# Reading the interface between a minibinder and a DUF4440 protein

A proline in a surface loop marks this site on a DUF4440 domain-containing protein from Bacillales. Nearby, a helix, strands and other loops complete the surface met by a 75-residue minibinder. All structures and binding effects described here are predicted by computation, not measured in a laboratory.

Target sequence: MSNQEDLKAIGTLFARLNDAWNKGDGEAYGNCFTEDADYVTFLGQHLKGRKQIADVHQMLFNGPLKGSVLEYSSLSDLQPRFIAPDAAIVHAIGEVRLAEQAYDPNDRGSINTNVVVKQKGEWKLTAFHNCRIQPMPQGKR

Starting binder: SSSRAEELIIRIYEALAFLMVAMKDSDDENIKRKLKRFKRKLDRMYERFAEDPDGVSLEEVEEYEEELRRIAREQ

In silico complex, binder last:
Amino acid sequence: MSNQEDLKAIGTLFARLNDAWNKGDGEAYGNCFTEDADYVTFLGQHLKGRKQIADVHQMLFNGPLKGSVLEYSSLSDLQPRFIAPDAAIVHAIGEVRLAEQAYDPNDRGSINTNVVVKQKGEWKLTAFHNCRIQPMPQGKR
Amino acid sequence: SSSRAEELIIRIYEALAFLMVAMKDSDDENIKRKLKRFKRKLDRMYERFAEDPDGVSLEEVEEYEEELRRIAREQ
Repeated sequence: MSNQEDLKAIGTLFARLNDAWNKGDGEAYGNCFTEDADYVTFLGQHLKGRKQIADVHQMLFNGPLKGSVLEYSSLSDLQPRFIAPDAAIVHAIGEVRLAEQAYDPNDRGSINTNVVVKQKGEWKLTAFHNCRIQPMPQGKR
Repeated sequence: SSSRAEELIIRIYEALAFLMVAMKDSDDENIKRKLKRFKRKLDRMYERFAEDPDGVSLEEVEEYEEELRRIAREQ
């Protein structure tokens, strides 16, 4: 029952996360996370806390990710799995496309495992673990 | 290929960003200055890459990764 409003709120949270990326706004991106969140990038860097998440992403948005677009393939149909009334696991599949390079966008797909928590009536990410979806080996399987 | 070089460039920027954020509150002004200098060099290389991805080899990018590792180890 309470899960219906929570499902909607979690969907909104991920839409905010996506929008912050697409605006290149590191502070807005970090604000989707709890103050003590853990964030693992697709290259295995472990960022600790909202401030590191925000600051690292702002530097990337000012450099190699400037103008990039993050597109989650299933924002309207996330399937959160509630592990407690105020905690859920969410898997999201997304793609980052770079703005200004001759680049193969098929190398930007990722799946991330997220833990989201409800604190003081608001859902936020408290764990984010990204994994790049890798193409099949060239030539042979 | 340019795909592998770009992935490594992003990795270098990610590591640099982590180090610069980690050192933000440090009293070690020497490391902060080295990281800022490194960032300027990295930015110039990335501008070349953005203009012509085939004009920057993976080996050239690897030299930047090695330099950042040296700076990080001097801690």

The binder's first helix makes most of the contacts, while its second reaches the target's Met59 and that proline, Pro64. Mutations are always in the binder, and each variant is compared with the incumbent, the best design so far.

## The face of the first helix

Q: What does A15G do?

A: The predicted effect is neutral, and the starting design stays. Binder Ala15 only grazes target Gln45, and glycine makes no lasting contact, so the methyl group seems to contribute little.

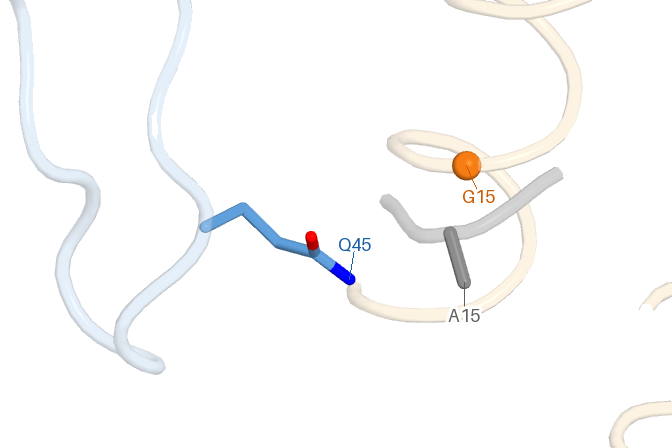
A15G beside target Gln45, with the old side chain gray, the new one orange and the target blue. Here and below, any dashes link polar atoms that lie close in one sampled model; some don't hold up in repeat predictions, and the text doesn't count them.

Q: How does I10D/V21K fare?

A: It comes out far behind in the prediction. Binder Ile10 brushes target Pro64 and Arg108, while binder Val21 rests against Gln52, Asp55 and Val56 on the target helix. The variant has no reliably modelled placement. Burying new charges may be costly, but neither mutation can be blamed individually.

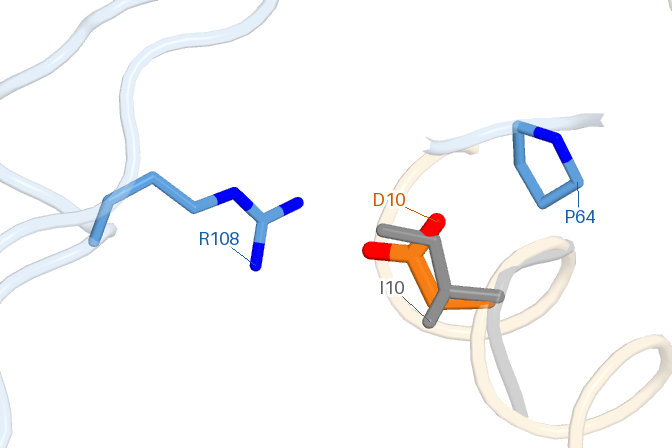
I10D, overlaid on the earlier design's pose, with target Pro64 and Arg108.

Q: What happens with Y13K?

A: The mutation is computed to be strongly unfavorable. Binder Tyr13 lies against target Pro64, and with lysine the docking becomes uncertain. Aromatic rings pair well with proline, and a flexible, charged chain probably cannot supply that flat surface.

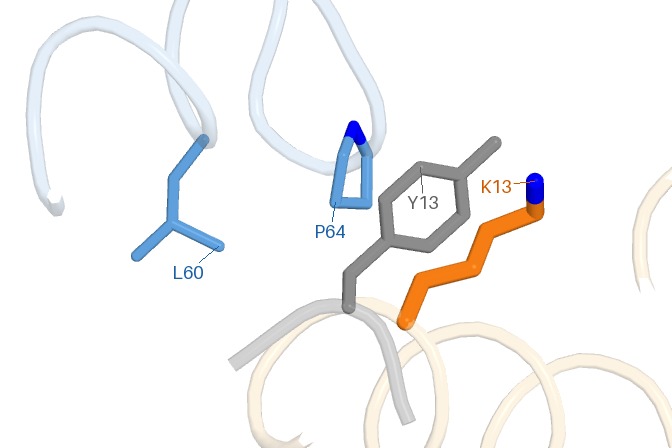
Y13K with target Leu60 and Pro64.

Q: And Y13N, at the same position?

A: The predicted effect is negative. Again the binder cannot be placed with confidence. Asparagine is uncharged, which suggests that losing the ring against target Pro64 is a problem in itself.

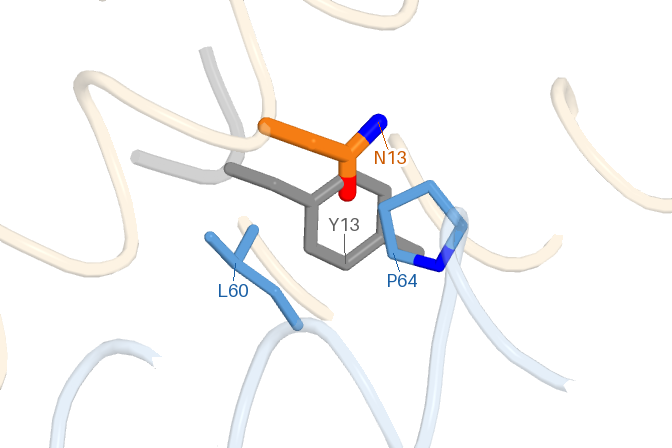
Y13N with target Leu60 and Pro64.

Q: What follows from I10T/E14D?

A: This pair has a large negative predicted effect. Binder Glu14 touches and hydrogen-bonds to Thr41 on a target strand, whereas the variant finds no dependable pose. Aspartate may be too short, and threonine offers less nonpolar surface than Ile10, but their effects cannot be separated.

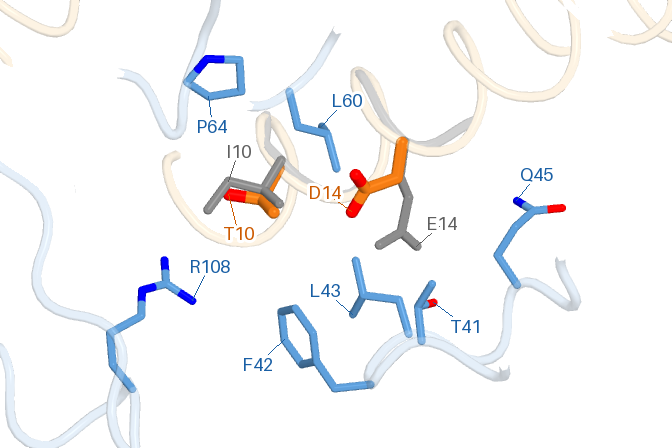
I10T/E14D, overlaid on the earlier design's pose, with target Thr41, Phe42, Leu43, Gln45, Leu60, Pro64 and Arg108.

## Around the target's arginines, strands and helix

Q: How does E7Y compare with the incumbent?

A: It comes out level in the prediction and is not kept. Binder Glu7 forms a salt bridge with target Arg132; tyrosine instead leans on that arginine and target Phe42. The new packing plausibly offsets the lost charge pairing.

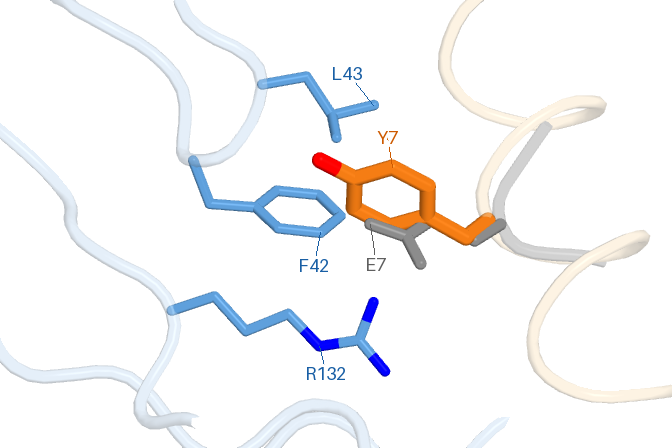
E7Y with target Phe42, Leu43 and Arg132.

Q: What is the effect of A17L?

A: It is computed to be highly unfavorable. Binder Ala17 nestles against Val56 and Met59 on the target helix, and leucine leaves the binder without a convincing placement. There is probably too little room for a larger side chain.

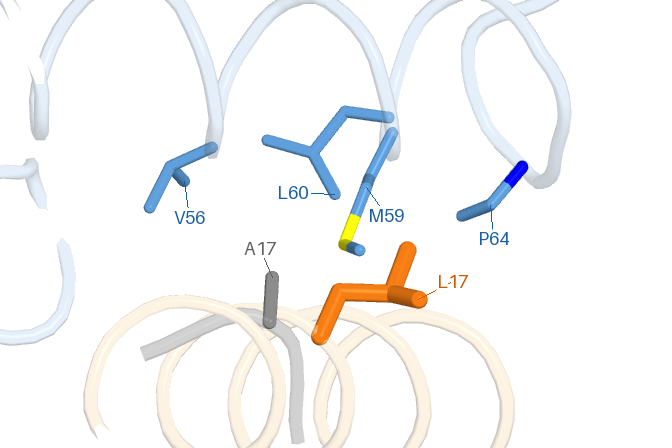
A17L with target Val56, Met59, Leu60 and Pro64.

Q: Where does E6Q/E14Q land?

A: It comes out ahead in the prediction and becomes the incumbent. Binder Gln6 keeps glutamate's contact with target Leu98 and adds packing and a hydrogen bond with target Gln101. Binder Gln14 still touches target Thr41, but exchanges the hydrogen bond there for a backbone hydrogen bond with target Gln45 and also reaches target Leu43. Neutral amides may suit these partly nonpolar surroundings, although neither mutation can be credited alone.

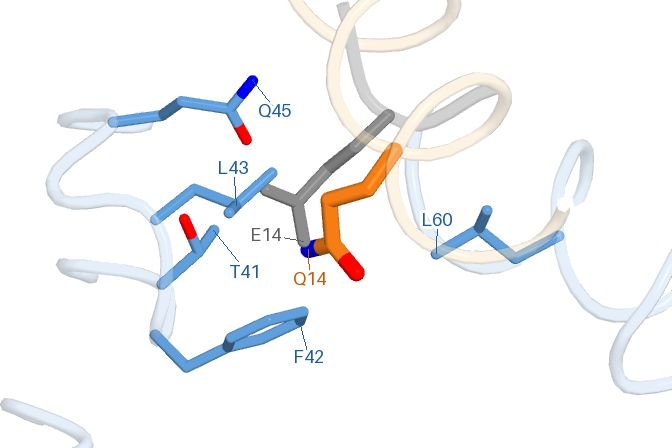
E14Q with target Thr41, Phe42, Leu43, Gln45 and Leu60.

Q: What does Y13Q do to this incumbent?

A: The predicted effect is strongly negative. Glutamine still meets target Pro64, but other contacts shift: binder Ala17 trades target Val56 for Leu60, binder Gln14 loses target Leu43, and binder Val21 loses target Gln52. The tyrosine ring may help seat the whole helix, which would also fit the lysine and asparagine results.

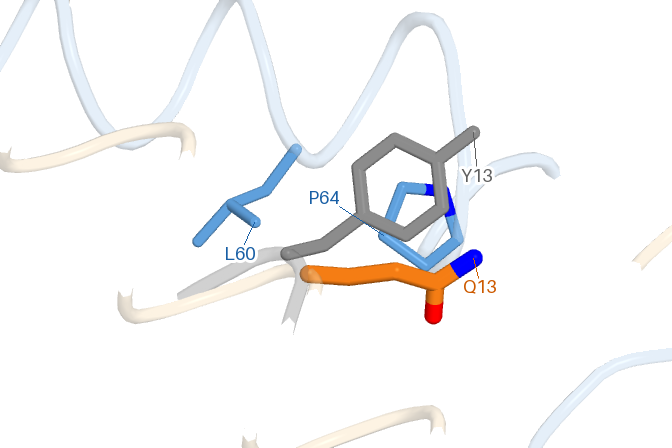
Y13Q with target Leu60 and Pro64.

Q: How does A17H turn out?

A: It falls behind in the prediction. Histidine retains alanine's contact with target Met59 but not Val56. Elsewhere, binder Ile10 moves from target Leu98 to Leu60 and binder Gln14 leaves target Thr41, among other rearrangements. As with leucine, extra bulk seems to disturb a close fit.

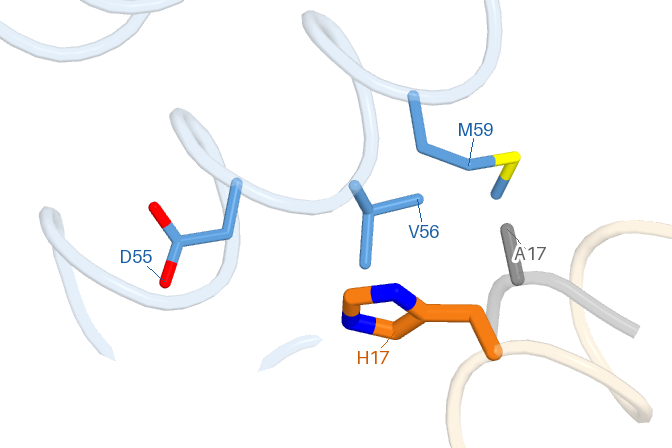
A17H with target Asp55, Val56 and Met59.

Q: What comes of E7D?

A: The change is computed to be unfavorable. In this incumbent, binder Glu7 forms salt bridges with target Arg108 and Arg132. Aspartate keeps both and adds a hydrogen bond to target Asn106, while binder Gln14 loses its packing against target Thr41. These contacts do not clearly explain the result.

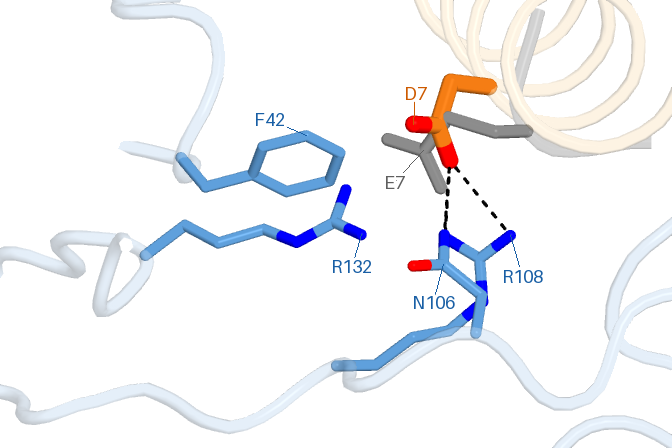
E7D with target Phe42, Asn106, Arg108 and Arg132.

## The second helix and the proline loop

Q: What does Y46L, on the binder's second helix, do?

A: The predicted effect is large and positive, making this variant the incumbent. Binder Tyr46 rests on target Pro64, whereas leucine fits against both Gly63 and Pro64. Glycine leaves the loop's backbone accessible, and a smaller, branched side chain may follow that contour more closely.

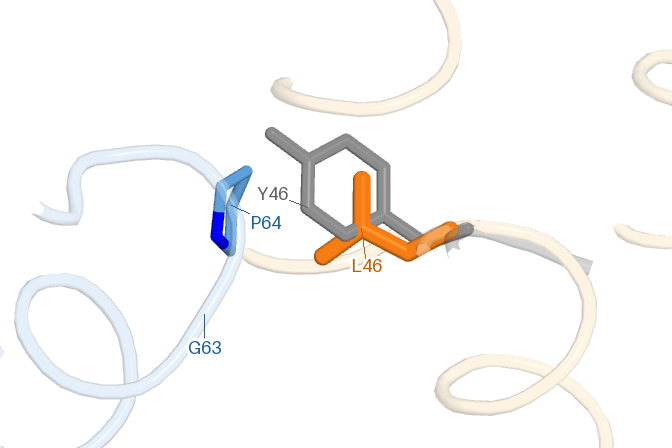
Y46L with target Gly63 and Pro64.

## Along the target's strands

Q: With Leu46 in the binder, how does E7D fare?

A: It comes out far behind in the prediction. This time aspartate holds target Arg132 but loses Arg108. Despite some new contacts elsewhere, binder Ile10 leaves target Leu98, and binder Arg11 and Gln14 leave target Phe42. Since tyrosine is tolerated here in the starting design, reach may matter more than negative charge alone.

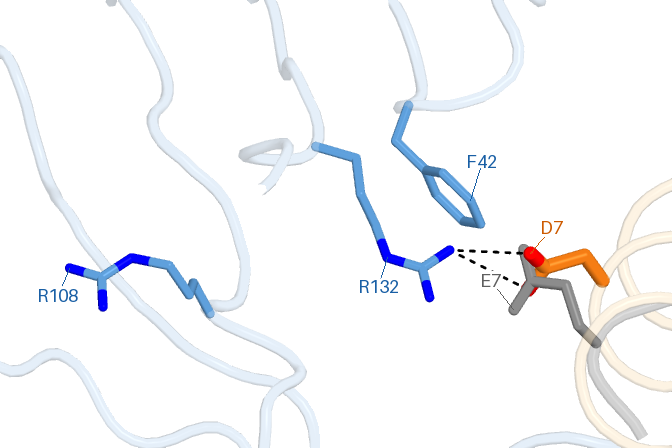
E7D with target Phe42, Arg108 and Arg132.

Q: What is the result of F18S?

A: The predicted effect is negative. Binder Phe18 covers Gln45 and Leu47 on a target strand, while serine offers only a hydrogen bond to Gln45. Among other shifts, binder Glu7 loses its salt bridge with target Arg108. A small polar group apparently cannot replace the ring's broad surface.

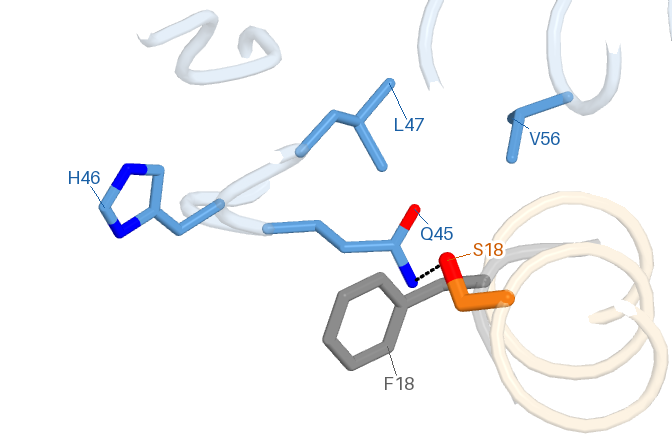
F18S with target Gln45, His46, Leu47 and Val56.

Q: How does Q14M compare?

A: It is computed to be favorable and is carried forward. Like glutamine, binder Met14 contacts target Thr41, Phe42 and Leu43 and has a backbone hydrogen bond with target Gln45. It gives up glutamine's other hydrogen bond to Gln45 but reaches target Leu60. A flexible, nonpolar chain probably suits this greasy patch well enough to outweigh that loss, along with binder Arg11 leaving target Phe42 and binder Val21 leaving target Asp55.

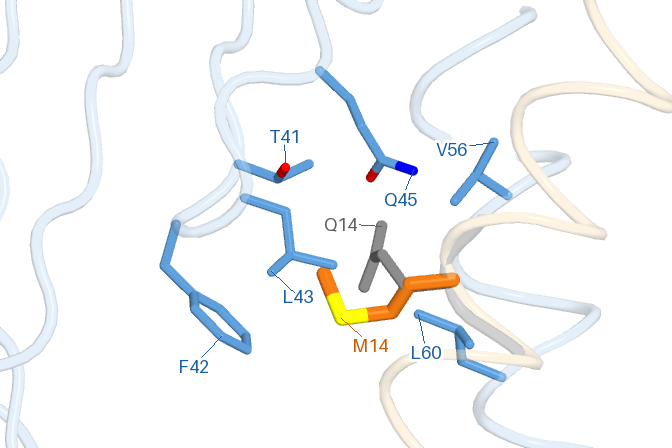
Q14M with target Thr41, Phe42, Leu43, Gln45, Val56 and Leu60.

Q: What does A15S do?

A: The prediction is essentially unchanged, so alanine stays. Alanine skims target Gln45, and serine only lightly meets target Leu43 and Gln45. As with glycine, the position appears peripheral.

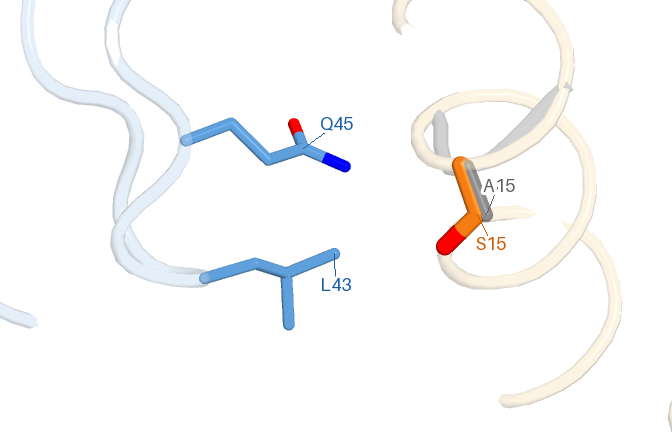
A15S with target Leu43 and Gln45.

## The whole interface

The best design carries E6Q/E14M/Y46L, with position 14 changed by way of glutamine. It comes out far ahead of the start in the prediction, and its interface is modelled with confidence.

Final binder: SSSRAQELIIRIYMALAFLMVAMKDSDDENIKRKLKRFKRKLDRMLERFAEDPDGVSLEEVEEYEEELRRIAREQ

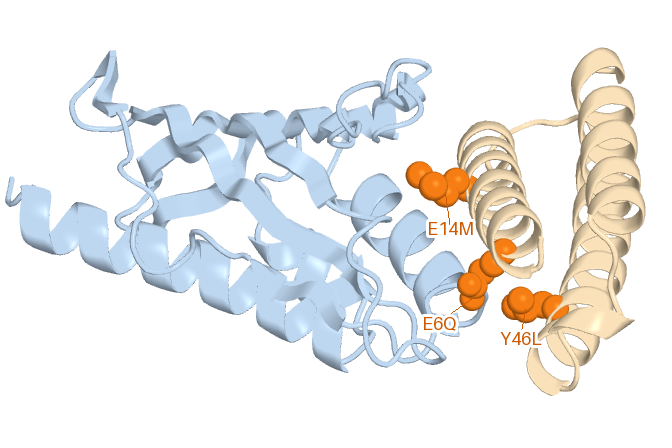
The final complex, with the target pale blue, the binder pale orange and the side chains changed by E6Q/E14M/Y46L as orange spheres.

The predictions favor a binder with a closely fitted nonpolar center: methionine at 14 between the target's Thr41–Leu43 stretch and Leu60, a small alanine at 17 against the target helix, and phenylalanine at 18 over the strand. Around target Pro64, they favor an aromatic ring at binder position 13 but leucine at 46.

Toward the edges, they favor a long side chain at binder position 7, such as glutamate reaching the target's arginines. Binder Gln6, Ile10 and Val21 are supported only by paired mutations, while position 15 tolerates the small residues tried. The predictions argue against bulk at 17, aspartate at 7, and replacing the rings at 13 or 18 with polar, nonaromatic side chains.